Interviewer: A lone cysteine sits on a helix in the binding site of our target, a DUF493 domain-containing protein from unclassified Spirochaetota. The target's sequence is: MIQSGMQKKEIQYPSEIIFKSIFRNKPYTIDSIRTILSENSIEQGNVSAKESSGGKFISYTISGIFYSEENLNSICNQISMLEGFMAIF

The binder is a nanobody, which starts as: QVQLVESGGGLVQAGGSLRLSCAASRRSGRILNMAWFRQAPGKEREFVAKIMIFLGITTYGDSVKGRFTISRDNAEYLVYLQMDSLKPEDTAVYYCAAGNFFSSSTGVNAFDYWGQGTQVTVSS

The two are predicted to dock like this:
Amino acid sequence: MIQSGMQKKEIQYPSEIIFKSIFRNKPYTIDSIRTILSENSIEQGNVSAKESSGGKFISYTISGIFYSEENLNSICNQISMLEGFMAIF
Amino acid sequence: QVQLVESGGGLVQAGGSLRLSCAASRRSGRILNMAWFRQAPGKEREFVAKIMIFLGITTYGDSVKGRFTISRDNAEYLVYLQMDSLKPEDTAVYYCAAGNFFSSSTGVNAFDYWGQGTQVTVSS
């Protein structure tokens, strides 16, 4: 049985948003993500990394305070353009 | 250019359910938002639901909240509209729409690409 009622809620801005992105293991990706957050003035921006057990992939946990859906979409799009990008979720 | 193809429309009795699908071309430009609109004869297009493609964040029109659910399958570039508890007032042509720029708007001008529409008819 699919868990009914577990729908993503509408976000009210400003809001702290935490999301993940999966990358192939490439050098300097975490620094590139930090730069994206800082250059776009994301308040309380943070990124942390966890490697897969085989070391081929890295999961980044990305957070910050976002002031609009446009702001959040822009950041996600910029992250998705980095070398090694696989997914955001 | 993004091409959008709707399917799943049809005739259903009031209280019934339908599921619409919208397939988007993956070889076209980047899509950031996808939405459903509907248009009944003699009326303007009405916003139904929107989904932010990256994070799955959804927005619903007031007349469909609690009855309709928008969802996505990023691997297949598919967006769905599950329509439950259908009413005769839901009778309309339903359009899939997609935008490739950043916008929180639910107006028609926030979307660059449109499908051909699929008819949903709800009989009493």

How do they meet?

Designer: All the structures and outcomes here are computed predictions, not measurements. Numbering runs sequentially along each chain, with no antibody scheme. The binder's CDR2 lays F54 and L55 against that cysteine, C76, and nearby hydrophobic residues. CDR1 and CDR3 meet polar residues on the same helix, while the far end of CDR2 follows the target's N-terminal loop.

Interviewer: Is binding stronger or weaker with N33Y/F102N?

Designer: Stronger, by prediction. In CDR1, N33 hydrogen-bonds to target N73, whereas the longer Y33 bonds to target E69 and rests against it. In CDR3, F102 lies across target E70, N73, S74 and N77, while N102 covers less but hydrogen-bonds to N73 and the E70 backbone. Binder R30 loses its bonds to target N77 and S80. Polar groups plausibly suit this surface, though neither swap can take sole credit. Both enter the parent sequence, on which new designs build.

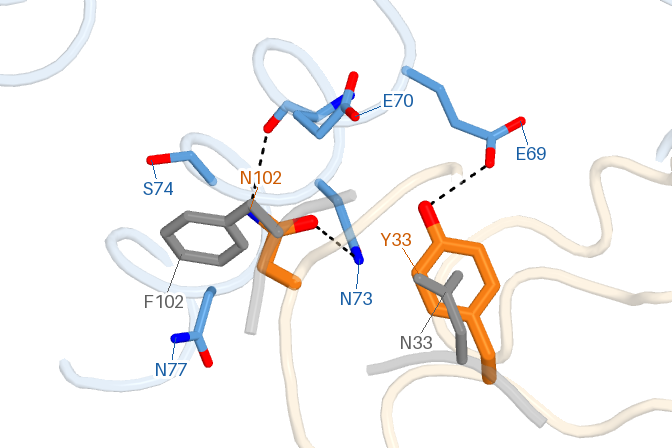
N33Y/F102N, with old side chains in gray, new ones in orange, and target E69, E70, N73, S74 and N77 in blue. The close-ups each come from a single predicted structure, whose polar contacts are dashed; the text goes by what most predictions agree on, which may be fewer bonds.

Interviewer: What does Y33G/L55I mean for binding?

Designer: Greatly reduced binding is predicted, with no reliable placement of the nanobody. Glycine removes the ring that meets target E69. Isoleucine moves the branch point of a side chain nestled among target F19, L72, C76 and I88. This design alone cannot separate the effects, and the parent sequence stays.

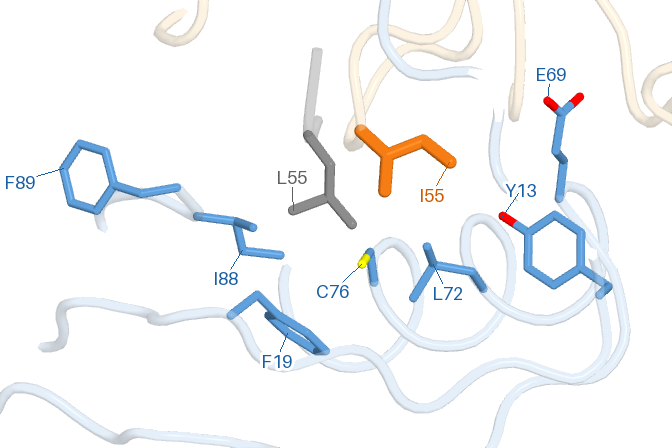
L55I among target F19, L72, C76, I88 and F89.

Interviewer: Would Y33G alone disrupt binding?

Designer: Yes, severely, in the prediction. Again no dependable complex emerges, so this swap suffices to do the damage. Glycine offers neither tyrosine's packing nor its hydrogen bond to target E69, and it may also loosen CDR1.

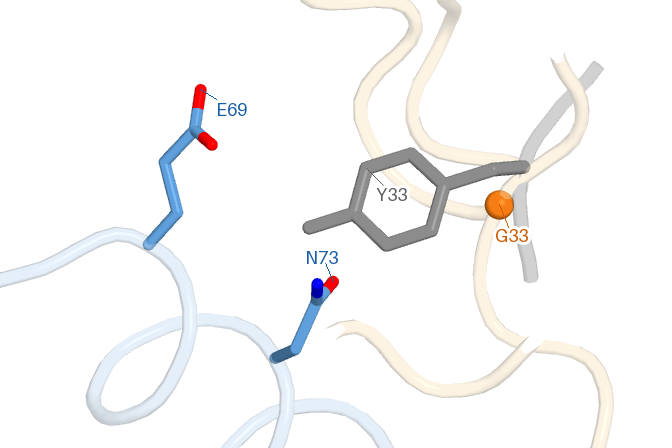
Y33G beside target E69 and N73.

Interviewer: Does T58W/S104R make the binder stickier?

Designer: No, it is modelled as far less sticky, and its position is uncertain. In the parent sequence, T58 hydrogen-bonds to the backbone of target Q7 and K9, while S104 bonds to target E70. Both replacements are much larger and may crowd these close approaches, but either could be responsible.

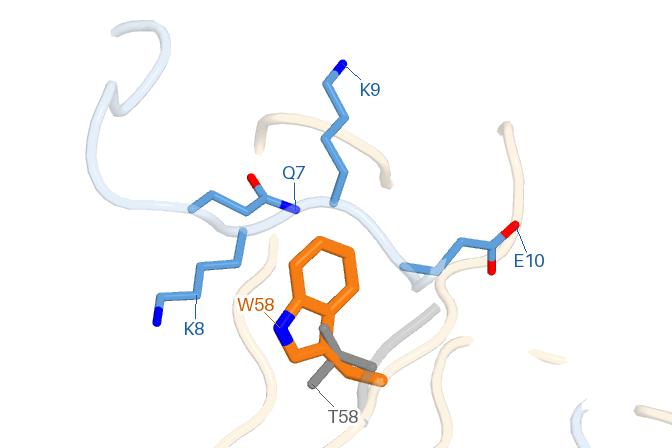
T58W beside target Q7, K8, K9 and E10.

Interviewer: Stronger or weaker for Y33A/S103A?

Designer: Much weaker, as computed, without a trustworthy bound arrangement. Binder S103 only grazes target E70, whereas Y33 is well engaged with target E69. Given the glycine result, I suspect a methyl is too short to replace the tyrosine, though S103A may contribute.

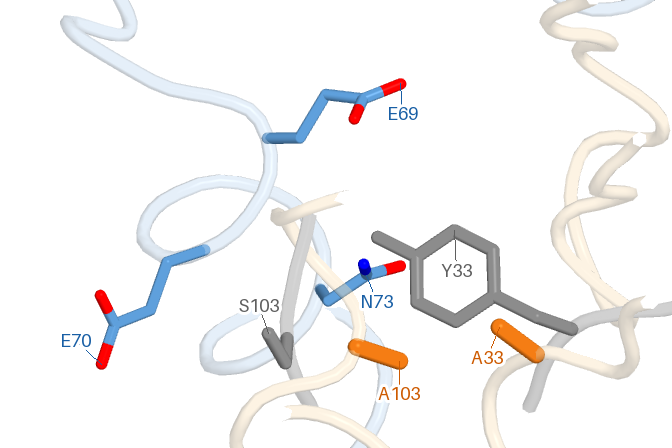
Y33A/S103A near target E69, E70 and N73.

Interviewer: Sum up the effect of G56E/S103Y.

Designer: Sharply reduced predicted binding, with no clear docking. Binder G56 skims target M6, Q7 and K8, and binder S103 skims target E70. Such light contacts don't explain the loss. Perhaps CDR2 needs glycine's backbone freedom, or one of the larger side chains lacks room.

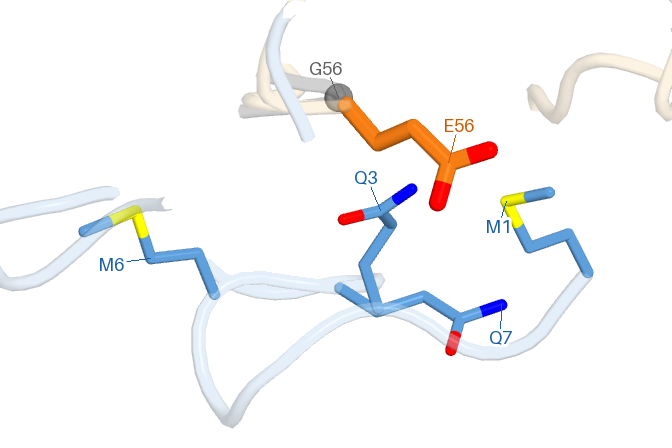
G56E near target M1, Q3, M6 and Q7.

Interviewer: Would S103R disturb binding?

Designer: Yes, binding is expected to weaken. Arginine might seem a natural partner for target E70, but it only brushes that glutamate, as serine does, and forms no salt bridge. The contacts leave the decline unexplained, and the parent sequence keeps S103.

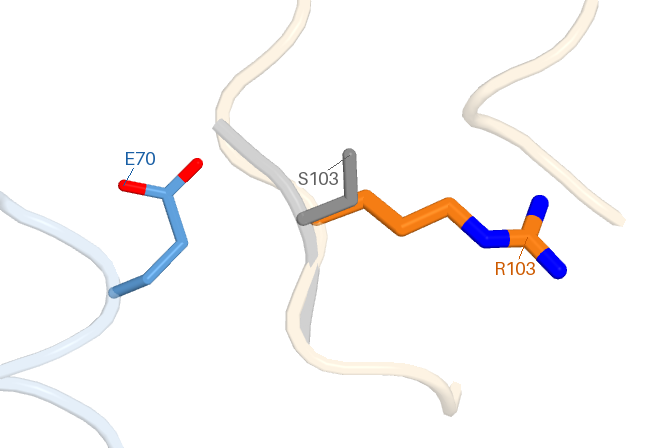
S103R beside target E70.

Interviewer: Is the binder stickier with T58I/N102F?

Designer: No, far less sticky by prediction, and it cannot be placed with confidence. Isoleucine lacks the hydroxyl that T58 offers the target's loop. Restoring phenylalanine gives up the amide that bonds to target N73 and the E70 backbone. The starting design does dock with F102, so I can't blame that reversal alone.

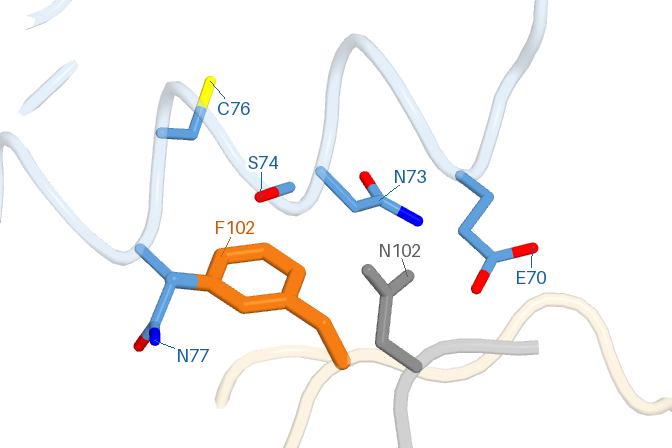
N102F against target E70, N73, S74, C76 and N77.

Interviewer: Which word fits L32F, stronger or weaker?

Designer: Stronger, in the model. L32 in CDR1 hardly reaches target N73 and N77, while phenylalanine settles against both. Binder R30 regains its hydrogen bonds to target N77 and S80, and binder Y33 adds one to target N73. The flat ring probably fills a gap over the amides and steadies its neighbours. F32 joins the parent sequence.

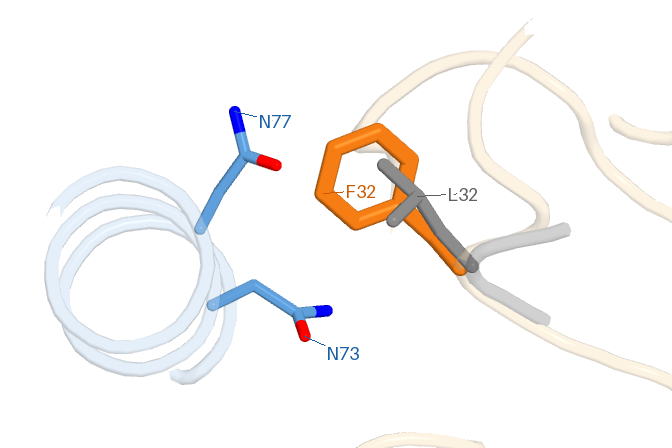
L32F beside target N73 and N77.

Interviewer: What is the consequence of T58P?

Designer: Enhanced binding is predicted. In the current parent sequence, T58 hydrogen-bonds to the backbone of target K8. Proline trades that bond for packing against K8 and K9, and the binder's framework residue Y60 comes to rest on target E10. A compact, rigid ring may fit this loop well enough to outweigh the lost bond. P58 is carried forward.

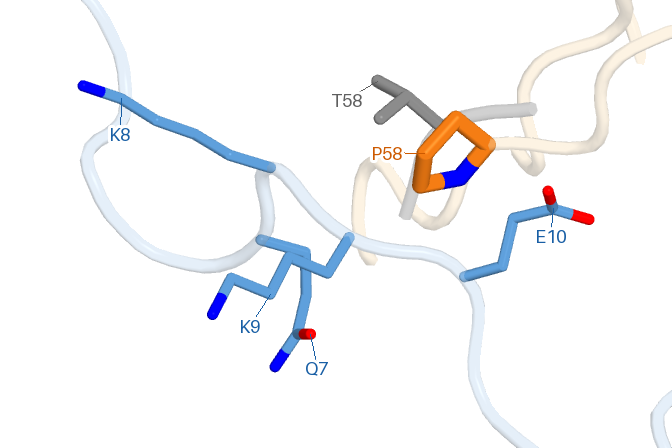
T58P along target Q7, K8, K9 and E10.

Interviewer: Would L55I/P58T disrupt binding?

Designer: Yes, the predicted loss is large, leaving no credible complex. P58T simply restores the previous parent sequence, which docks, so the collapse points to L55I. Leucine sits among target F19, L72, C76 and F89. Isoleucine is similarly greasy but branches nearer the backbone, which suggests that shape matters in this patch.

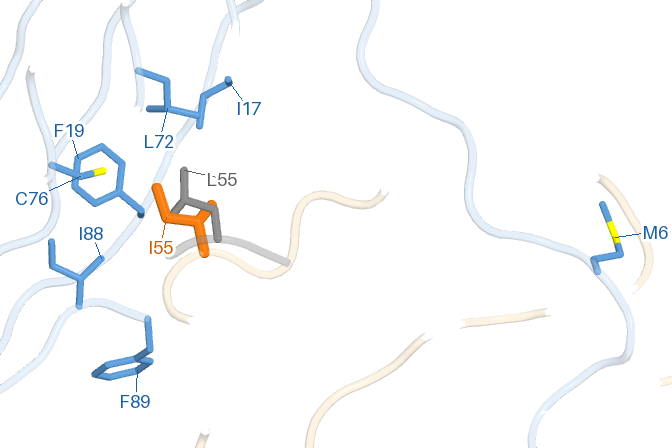
L55I among target I17, F19, L72, C76, I88 and F89.

Interviewer: Does F32W/S103G make it stickier?

Designer: No, it is computed to be much less sticky. W32 keeps phenylalanine's contacts with target N73 and N77, adds a hydrogen bond to N73 and reaches C76, while G103 loses serine's faint touch on target E70. But the nanobody shifts. Despite some new packing elsewhere, its F54 leaves target C76 and N77, and its N102 loses the bond to the target's E70 backbone. Either the bigger ring or a looser CDR3 could cause that.

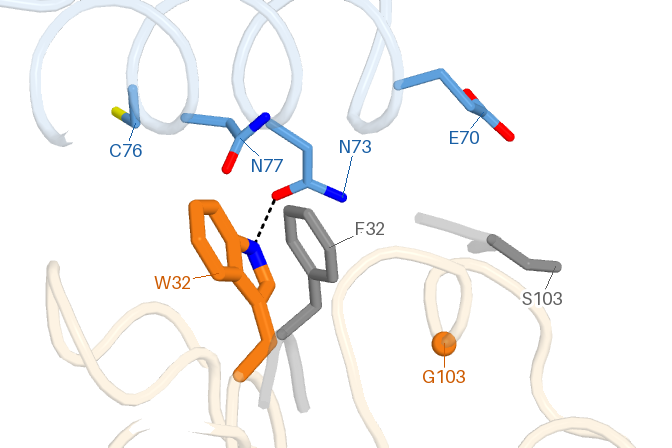
F32W/S103G with target E70, N73, C76 and N77.

Interviewer: Is L55H/T59Y stronger or weaker?

Designer: Far weaker in the prediction, with no convincing binding position. Histidine brings a polar ring to the target's hydrophobic patch around F19 and L72, which seems the likelier problem. However, binder T59 only skirts target E10 and E69, and a bulky tyrosine there could also interfere.

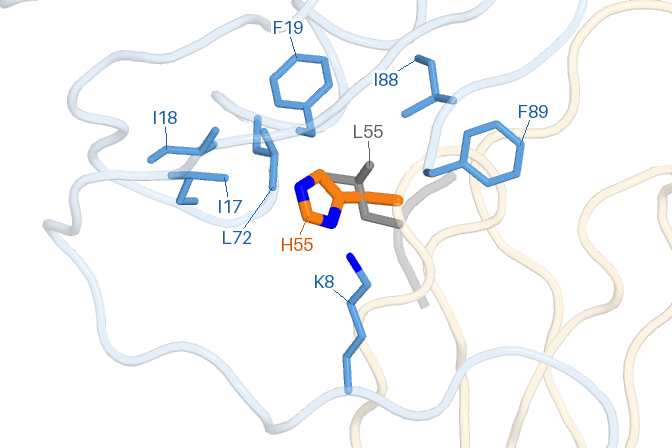
L55H near target I17, F19, L72, I88 and F89.

Interviewer: How would you summarise F54D?

Designer: Reduced binding, as modelled. F54 spreads over target C76, N77, S80 and I88, while aspartate reaches only C76 and I88. Binder R30 gains packing on target N77, but the design still falls behind. A short, charged group is presumably a poor cover for this partly hydrophobic surface.

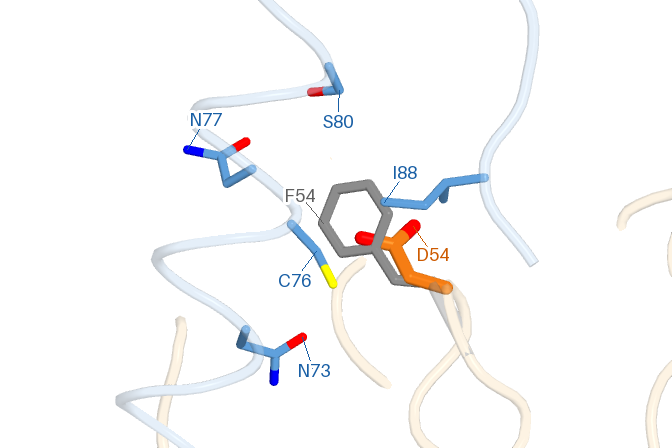
F54D against target N73, C76, N77, S80 and I88.

Interviewer: Would M52N upset binding?

Designer: Yes, predicted binding drops steeply. M52 in CDR2 lies against target L72 and N73. Asparagine hydrogen-bonds to target E69 and N73 but leaves L72. Although some packing appears elsewhere, binder K50 loses its salt bridge to target E69, and binder F54 lets go of target S80 and I88. The new bonds apparently cannot repay those losses.

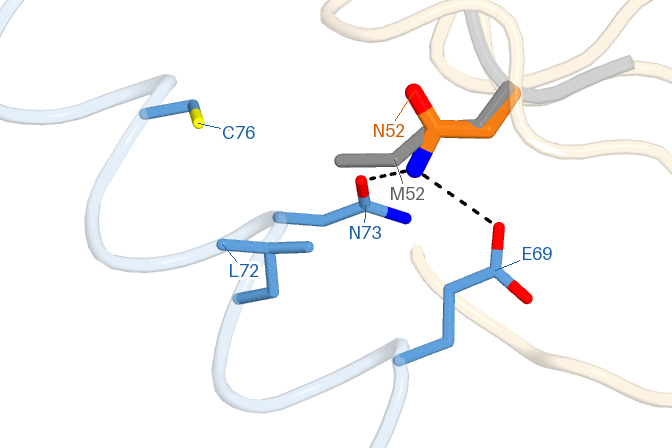
M52N beside target E69, L72, N73 and C76.

Interviewer: Does S104M give a stickier binder?

Designer: No, it is predicted to be less sticky. S104 in CDR3 holds target E70 through both backbone and side-chain hydrogen bonds, while methionine merely leans on it. Some packing is gained elsewhere, but binder N102 loses its grip on target E70, and binder F32 leaves target N73. Serine's small hydroxyl probably helps seat this loop against the glutamate, and it stays.

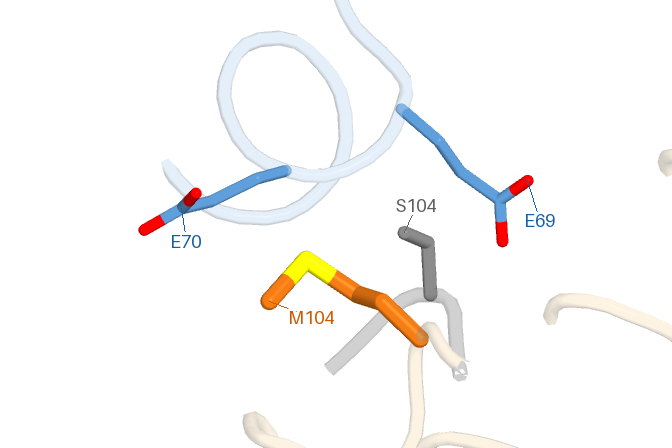
S104M beside target E69 and E70.

Interviewer: Is binding stronger or weaker with M52L?

Designer: Far weaker, as computed. Leucine touches target E69 and N73 but, like asparagine, misses L72. I infer that methionine's long, unbranched chain provides a reach that hydrophobicity alone cannot replace. The parent sequence keeps M52.

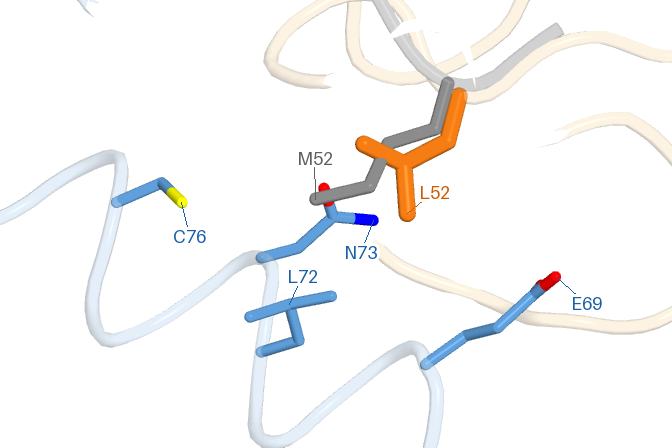
M52L beside target E69, L72, N73 and C76.

Interviewer: Which design comes out best overall?

Designer: The one carrying L32F/N33Y/T58P/F102N. It is predicted to bind far better than the starting design, with a confidently modelled interface. Its sequence is: QVQLVESGGGLVQAGGSLRLSCAASRRSGRIFYMAWFRQAPGKEREFVAKIMIFLGIPTYGDSVKGRFTISRDNAEYLVYLQMDSLKPEDTAVYYCAAGNFNSSSTGVNAFDYWGQGTQVTVSS

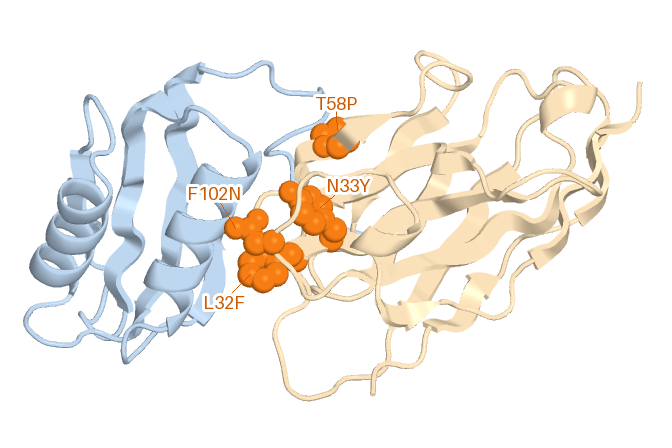
The whole final complex, with the target in pale blue, the binder in pale orange and the side chains of L32F/N33Y/T58P/F102N as orange spheres.

Interviewer: So what does this target want from a binder?

Designer: The predictions favor a closely fitted hydrophobic centre in CDR2. A long, unbranched M52 reaches target L72, an aromatic F54 covers target C76 and I88, and L55 nestles among target F19, L72, C76 and F89.

Along the helix's polar residues, they favor rings and hydrogen-bonding groups. Binder F32 lies over target N73 and N77, while Y33 bonds to target E69 and N73. The small, polar N102 and S104 hold target E70. Binder K50 adds a salt bridge to target E69, and R30 a hydrogen bond to target S80. At the target's N-terminal loop, a compact P58 suits target K8 and K9, with binder I57 on target I11 and framework Y60 and K65 on target E10.

The predictions argue against shrinking binder position 33, putting a shorter side chain at 52, an aspartate at 54 or an isoleucine at 55, and replacing the serines at 103 and 104 with long side chains. Above all, they favor swaps that preserve the hydrophobic centre, since a new hydrogen bond seems worth little when the packing around it comes loose.